The target is a DUF3617 family protein from Hyphomicrobiales, or possibly one domain of it, and the binder was a 113-residue nanobody.

Target sequence: MVSAILATAEALPASAGQGRLPEALTGLWATEAASCAKPDNDDRVEITRDRIEFFAASCRIDALRQTKAGDYRMDETCEAEGEADAIAGRLIVKGRDRIEIRQGETRHALLRCPKPAAAARSNLQ

Starting nanobody: DVQLVESGGGLVQPGGSLRLSCAASESIRIWYQMAWYRQGPGEQRELVAVIRFANITKYADSVKGRFTISRDNAKNMVYLLMSNLRPEDTAVYYCNRRGKGPWGQGTQVTVSS

Predicted structure:
């Protein structure tokens, strides 16, 4: 009997079920550009690789499935006021600075907020 | 600032029904949850009903089976359908995102024979 070791180091099986959005999607988003400059504005959404932070609610991404480029299905646990709910979500990339988030039938069109450039400009005086 | 305007209150007999409306001056579609609160005379404001994304609803035990919360994001409206009203439901009713200001003026519901 030949001990043929299967020499193919297959890529690890399971990234499905991990709650990790691409790094490119992380950051601050808002319903309109003017909301980006208002830190106390309720129309801002912060996205991390495993969380979507709405005003007064935090949704953990428990599982992530990509159905095609730029189309993500998510199983989420959302907490608000000390209570947690399971929600099926979807994130659709519409462009470099545009996404749509869906929570059931509710749709949220969002724009990426620009990062501050204050440090770079302070050296031009 | 967002403005919330409650309406639809009134005087009703026990066992009656009312539908309260809450109009928002801005889009509410990004708001994870909306709620109805009520405040009786000399009492603290208490949570009555909550609606969250995906139409998840929750109710205070005292109103379960009698009240229904709903929202229409396209019209920026939240509703509270109240049925089988009781004298203890007498209060000023307010809508709000999560119990923080700003609060509207509220709408009075009075249940009396």
């Amino acid at each position: 009997m030949v001990s043929a070791i299967l020499a193919t180091a297959e890529a690890l099986p399971a990234s499905a079920g991990q709650g990790r959005l691409p790094e490119a999607l992380t950051g601050l988003w808002a319903t309109e550009a003017a909301s980006c400059a208002k830190p106390d504005n309720d129309d801002r959404v912060e996205i991390t690789r495993d969380r979507i932070e709405f005003f007064a609610a935090s949704c953990r991404i428990d599982a992530l499935r990509q159905t095609k480029a730029g189309d993500y299905r998510m199983d989420e646990t959302c907490e608000a006021e000390g209570e947690a709910d399971a929600i099926a979500g979807r994130l659709i990339v519409k462009g470099r600075d545009r996404i749509e988030i869906r929570q059931g039938e509710t749709r949220h069109a969002l724009l990426r907020c620009p990062k501050p450039a204050a440090a770079a400009r302070s050296n031009l005086q | 600032d967002v403005q919330l305007v409650e309406s639809g209150g009134g005087l009703v007999q026990p066992g009656g029904s009312l539908r309260l409306s809450c109009a928002a001056s801005e889009s509410i579609r990004i708001w994870y949850q909306m709620a109805w609160y009520r405040q009786g005379p000399g009492e603290q404001r208490e949570l009555v009903a909550v609606i969250r994304f995906a139409n998840i609803t929750k109710y205070a035990d005292s109103v379960k089976g009698r009240f229904t919360i709903s929202r229409d994001n396209a019209k920026n409206m939240v509703y509270l359908l109240m049925s089988n009203l009781r004298p203890e439901d007498t209060a000023v009713y307010y809508c709000n995102r999560r119990g923080k200001g700003p609060w509207g003026q509220g709408t009075q519901v009075t249940v009396s024979s």

The site spanned strands and loops of the target, with nonpolar residues such as Phe54, Cys78 and Ile87 alongside the acidic Asp42, Asp43, Glu81, Glu83 and Asp85. Numbering is sequential along each chain, not by an antibody scheme, and all replacements were in the nanobody. Every structure and outcome here was computed, so the effects on binding are plausible estimates rather than measurements.

## Mutant 1

Tyr32Phe/Arg52Gln/Ile56Leu was predicted to bind more weakly than the start. In CDR2, Arg52 had formed salt bridges with target Glu83 and Asp85 and a hydrogen bond to the Ala80 backbone. Neutral glutamine cannot form salt bridges, but the mutant could not be placed reliably, and its replacements cannot be judged separately.

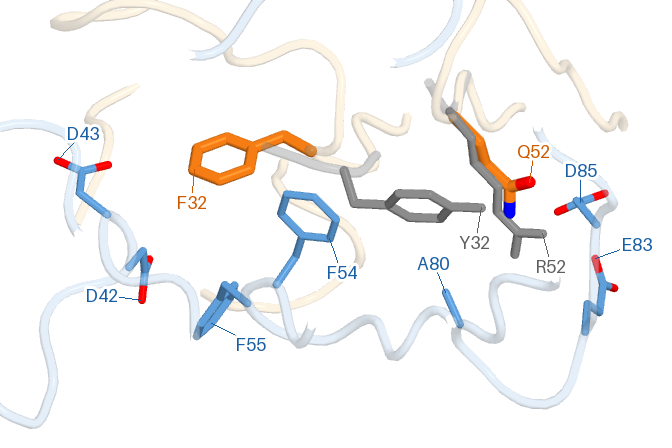
Tyr32Phe/Arg52Gln overlaid on the earlier pose near target Ala80, Glu83 and Asp85, with old side chains gray, new ones orange and target residues blue. Only one of the repeated predictions is pictured each time, with dashes for its possible hydrogen bonds; a bond that most other predictions lack is treated as absent in the text.

## Mutant 2

Ile30Tyr/Gln33Arg/Lys58Asn was inferior by the score, and its position on the target was uncertain. In CDR1, Ile30 had nestled against target Thr31, Asp43, Val45, Phe54 and His108, while Gln33 only grazed Ala80 and Glu81. Asparagine removed the charge that had paired Lys58 with target Glu83 and Asp85, one possible cost.

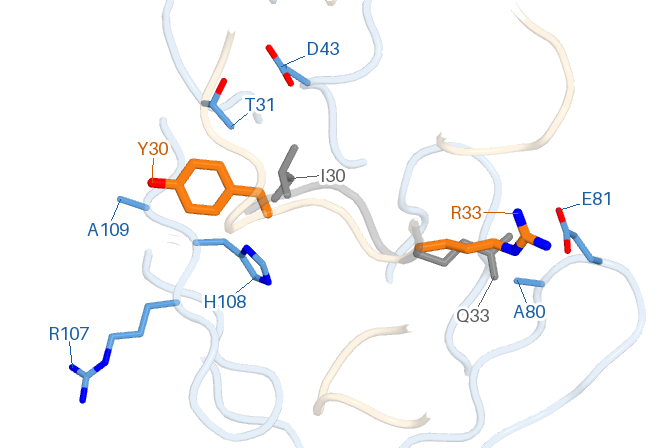
Ile30Tyr/Gln33Arg overlaid on the earlier pose near target Asp43, Glu81 and His108.

## Mutant 3

Tyr32Phe alone was predicted to destabilize the complex. The tyrosine had lain against target Ala57, Cys78, Ala80 and Ile87, and removing just its hydroxyl left no dependable model. Those nonpolar contacts should suit phenylalanine, so they do not explain the result.

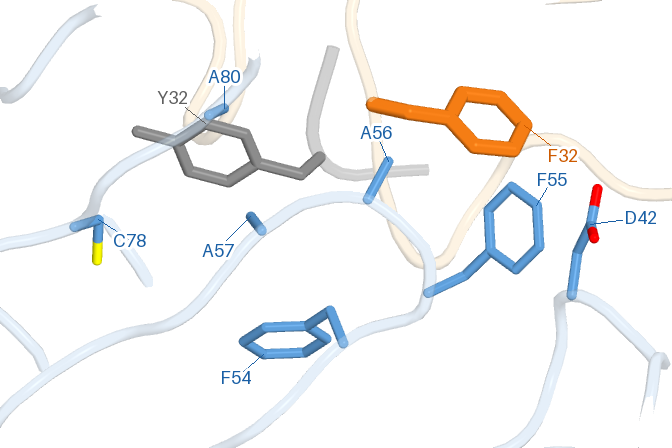
Tyr32Phe beside target Ala57, Cys78 and Ala80.

## Mutant 4

Ile30Arg/Arg52Lys/Arg97Lys gave weaker predicted binding and an unresolved placement. It put a charge into the partly nonpolar surroundings of Ile30. The lysines kept their positions positive, but may have lacked the reach of Arg52 toward target Glu83 and Asp85, or of Arg97, in CDR3, toward Asp42.

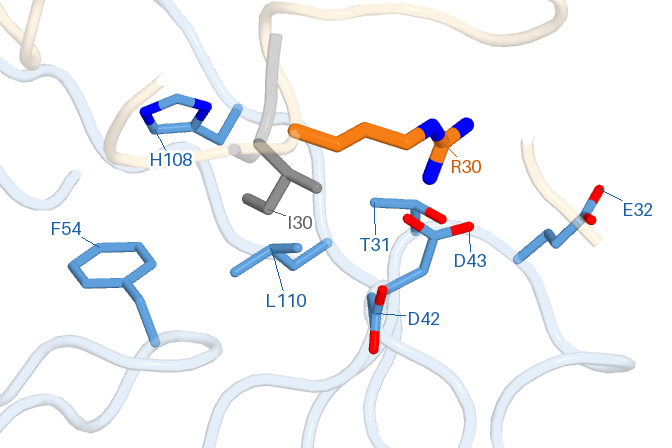
Ile30Arg overlaid on the earlier pose near target Thr31, Phe54 and His108.

## Mutant 5

With Ile56Thr the design was inferior by the score and could not be positioned with confidence. Ile56, in CDR2, had rested against target Asp85 and Ile87. Smaller, more polar threonine probably covered Ile87 less well.

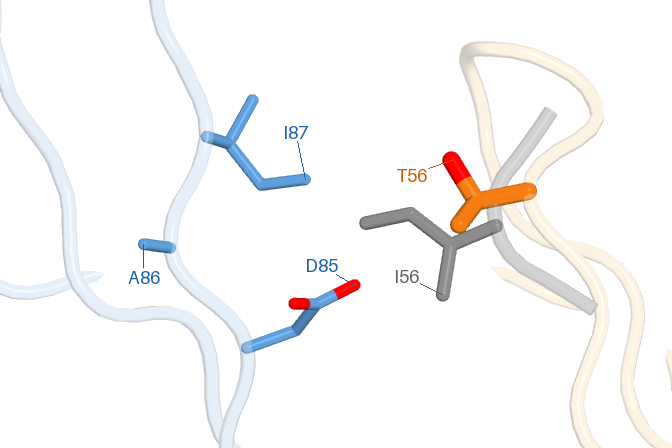
Ile56Thr beside target Asp85, Ala86 and Ile87.

## Mutant 6

Glu26Tyr/Tyr32Gln/Phe53Ser was predicted to destabilize the complex, and no clear binding mode emerged. Removing Glu26 should have eased repulsion from target Asp43. However, the mutant also lost the Tyr32 ring and that of Phe53, which had met target Phe54, Gln103 and His108, perhaps outweighing any relief.

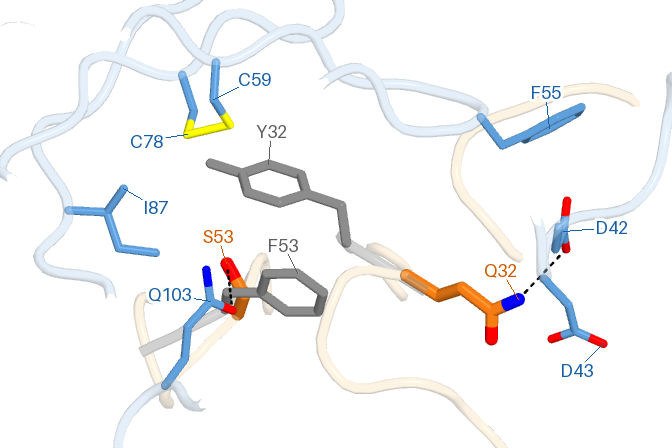
Tyr32Gln/Phe53Ser near target Phe55, Cys78, Ile87 and Gln103.

## Mutant 7

Predicted binding was weaker for Ile56Asn, again without a trustworthy placement. Like threonine, asparagine put a polar group where isoleucine had touched target Ile87, suggesting that this contact needed a hydrocarbon side chain.

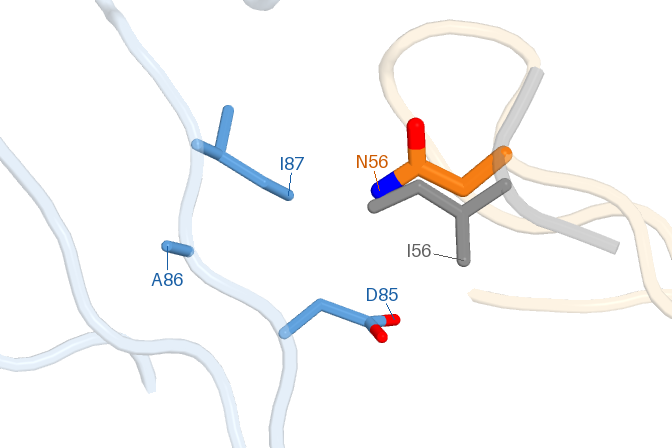
Ile56Asn beside target Asp85, Ala86 and Ile87.

## Mutant 8

Ile30Val/Ile56Gly/Arg98Tyr proved inferior by the score, its orientation uncertain. Valine offered less bulk near target Val45 and Phe54, glycine left no side chain against Ile87, and tyrosine removed a positive charge beside Glu81. Any of these could have contributed.

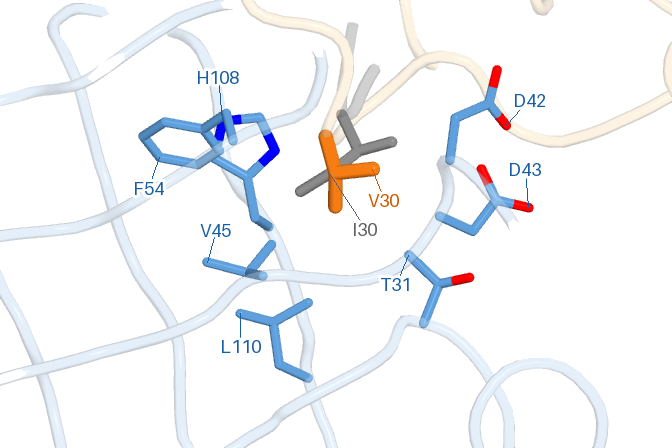
Ile30Val among target Thr31, Val45, Phe54 and His108.

## Mutant 9

Tyr32Arg was predicted to bind more weakly and gave no reliable arrangement. Despite the acidic residues nearby, Tyr32's own partners, including target Cys78 and Ile87, were nonpolar. Since phenylalanine had also fared worse, this pose seemed to depend on tyrosine specifically.

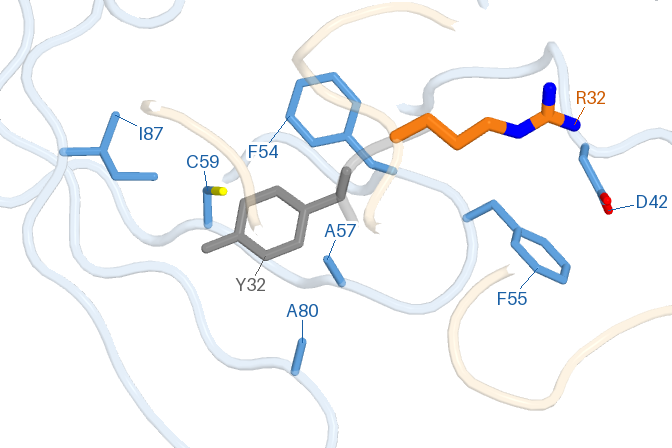
Tyr32Arg overlaid on the earlier pose near target Ala57, Ala80 and Ile87.

## Mutant 10

Ile30Val/Lys58His/Arg97Val was predicted to destabilize the complex, leaving its geometry in doubt. Besides shortening residue 30, it probably forfeited the salt bridges from Lys58 to target Glu83 and Asp85, and removed the charge that had paired with Asp42. The start remained the running best.

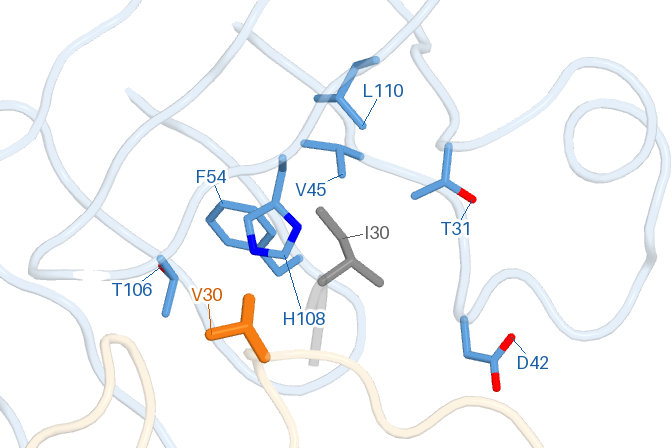
Ile30Val near target Val45, Phe54, His108 and Leu110.

## Mutant 11

Ile30Leu was predicted to bind more tightly and became the running best. Leucine kept isoleucine's contacts and also reached target Arg44 and Leu110, so branching farther from the backbone apparently fitted better. Elsewhere, nanobody Arg52 gained a hydrogen bond to the target Glu83 backbone, and nanobody Ala54 met target Ile87.

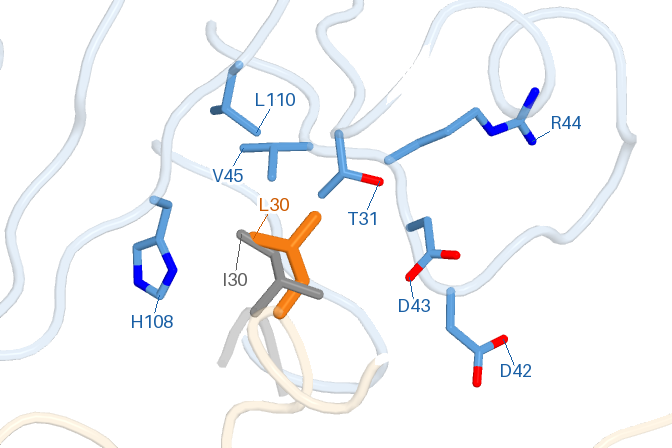
Ile30Leu among target Arg44, Val45, His108 and Leu110.

## Mutant 12

Ser27Arg/Leu30Phe/Asn55Glu was superior by the score to the Leu30 design, and all three replacements were carried forward. Arg27, like serine, only brushed target Asp43. Phe30 kept target Phe54 and His108, gave up leucine's other partners and added Thr106. Whereas Asn55 had made no consistent contact, Glu55 lay against target Glu105 and hydrogen-bonded to its backbone.

The pose also shifted. Nanobody Arg29 lost its backbone hydrogen bond to target His108 but gained a salt bridge to Asp42, and nanobody Trp31 settled against target Phe55 and Ala56. Tyr32 left target Ala57 and Cys78, which the nanobody's Phe53 now covered. No single replacement can be credited.

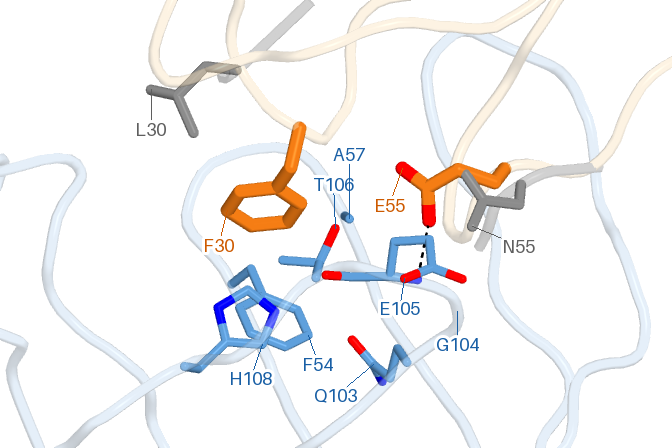
Leu30Phe/Asn55Glu near target Phe54, Glu105, Thr106 and His108, with the old binder overlaid on the new pose.

## Mutant 13

Phe30Arg/Trp31Phe/Ala54Ser was predicted to bind far more weakly than the new running best, with no credible placement. Arginine replaced the ring against target Phe54 and His108, phenylalanine shrank the one spanning Asp42, Phe55, Ala56 and Glu81, and serine added polarity beside Ile87. Poorer nonpolar packing was a likely cause.

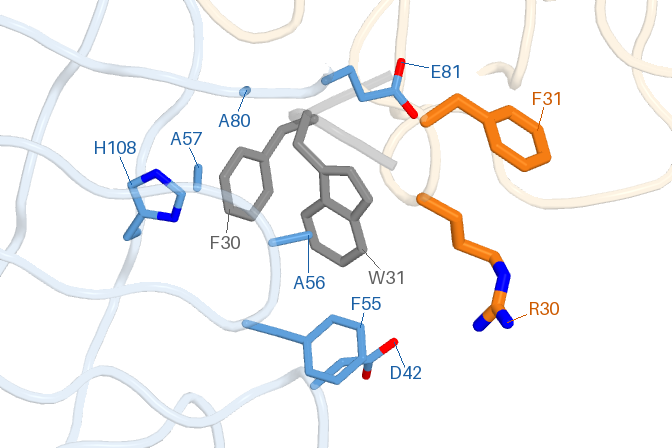
Phe30Arg/Trp31Phe overlaid on the earlier pose near target Phe55, Ala56 and His108.

## Mutant 14

Trp31Phe/Tyr32Trp/Phe53Pro was far inferior by the score and could not be modelled in a definite position. Tyr32 by now only skimmed target Glu81, but Phe53 had sat among target Phe54, Ala57, Cys59, Cys78, Ala80, Ile87 and Gln103. Proline could hardly fill that pocket and may have distorted CDR2, while the smaller ring at 31 may have added to the loss.

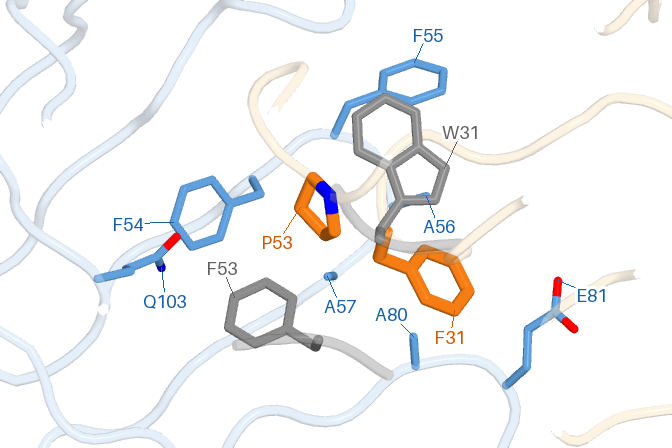
Trp31Phe/Phe53Pro near target Phe54, Phe55, Ala57 and Gln103.

## Mutant 15

Tyr32Leu/Arg52Met/Phe53His was predicted to destabilize the complex greatly, and its binding mode was unclear. Methionine could not maintain Arg52's salt bridges to target Glu83 and Asp85, and histidine brought polarity to the largely hydrophobic pocket around Cys78. Either seemed costlier than changing the now peripheral Tyr32.

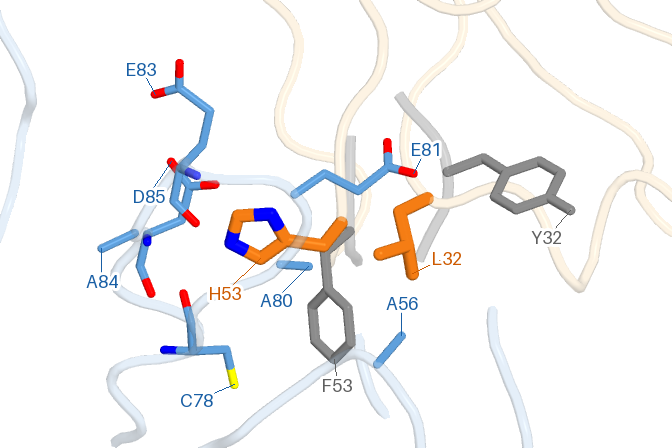
Phe53His/Tyr32Leu overlaid on the earlier pose near target Cys78, Ala80 and Glu81.

## Mutant 16

Arg52His alone made predicted binding much weaker. The shorter, mostly neutral histidine touched target Ala80 instead of pairing with Glu83 and Asp85. The pose moved, costing nanobody Arg29 its salt bridge to target Asp42 and shifting Trp31 from target Phe55 and Ala56 to Phe54. Nanobody Lys58 picked up target Glu83, yet the design did not recover, suggesting that Arg52 anchored the whole arrangement.

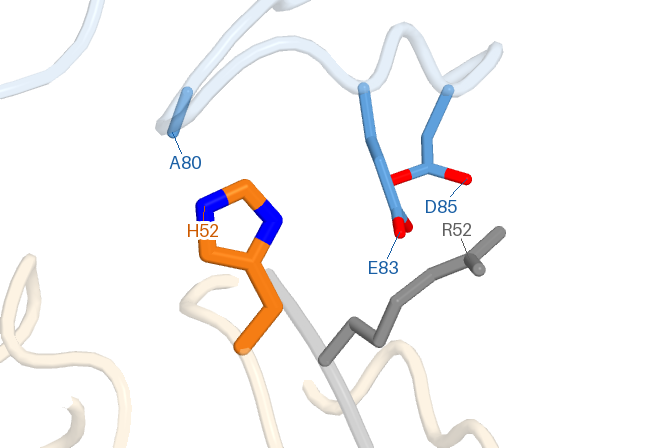
Arg52His beside target Ala80, Glu83 and Asp85.

## Mutant 17

By the score, Phe30Ser/Phe53Leu/Glu55Arg was far inferior, and no convincing complex formed in the model. It removed both nanobody rings that had flanked target Phe54, and reversed the charge of the residue bonded to the Glu105 backbone. Their separate costs are unknown.

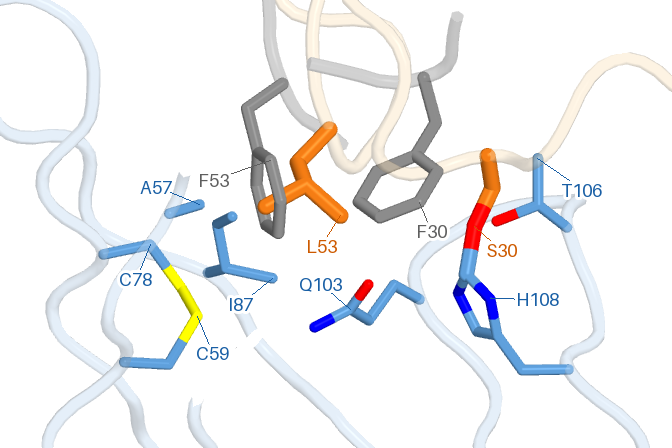
Phe53Leu/Phe30Ser near target Cys78, Ile87, Thr106 and His108.

## Mutant 18

Arg29Gln/Phe53Ile/Ile56Leu was predicted to bind more weakly. Gln29 only grazed target Asp42, where arginine had paired with Asp42 and Asp43. Ile53 touched just target Cys78 and Asp85, abandoning most of the pocket, while Leu56 preserved the contacts with Asp85 and Ile87. Nanobody Phe30 gained target Ala57, but Arg52 lost its salt bridge to Glu83. The contacts pointed to positions 29 and 53 as the likelier causes.

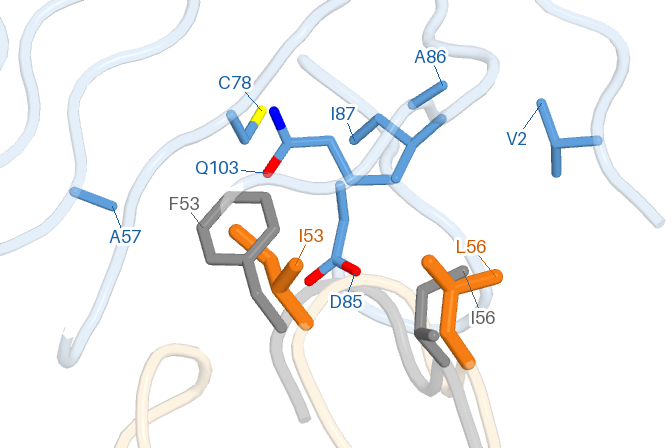
Phe53Ile/Ile56Leu near target Cys78, Asp85 and Ile87.

## What the target wants

The best design overall was mutant 12, carrying Ser27Arg/Ile30Phe/Asn55Glu relative to the start. It was far superior to the start by the score, although its interface was predicted with only moderate confidence.

Final nanobody: DVQLVESGGGLVQPGGSLRLSCAASERIRFWYQMAWYRQGPGEQRELVAVIRFAEITKYADSVKGRFTISRDNAKNMVYLLMSNLRPEDTAVYYCNRRGKGPWGQGTQVTVSS

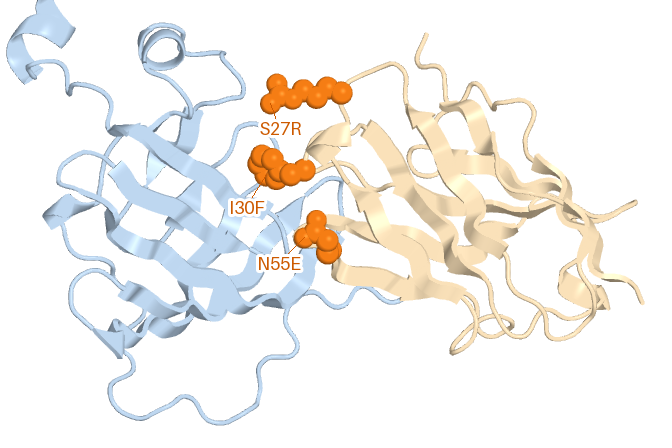
The final complex, with the target pale blue, the nanobody pale orange and side chains that differ from the start as orange spheres.

The predictions favored an aromatic core with positive charges around it. Nanobody Phe53 filled the pocket around target Cys78 and Ile87, Phe30 met Phe54 and His108, and Trp31 covered Phe55 and Ala56, although these rings were changed only in combinations. Position 56 preferred a sizeable nonpolar side chain against target Ile87, and Glu55 and Gln33 added hydrogen bonds to the target backbone at Glu105 and Glu81.

Among the charges, the clearest preference was for arginine at 52, facing target Glu83 and Asp85. Nanobody Arg29 paired with target Asp42 and Asp43, Arg97 with Glu81, and Arg98 with Glu83. The predictions argued against neutralizing these charges, shrinking the rings or making position 56 polar. They also cautioned against replacing Tyr32 in the starting pose, even though it became peripheral once the nanobody shifted.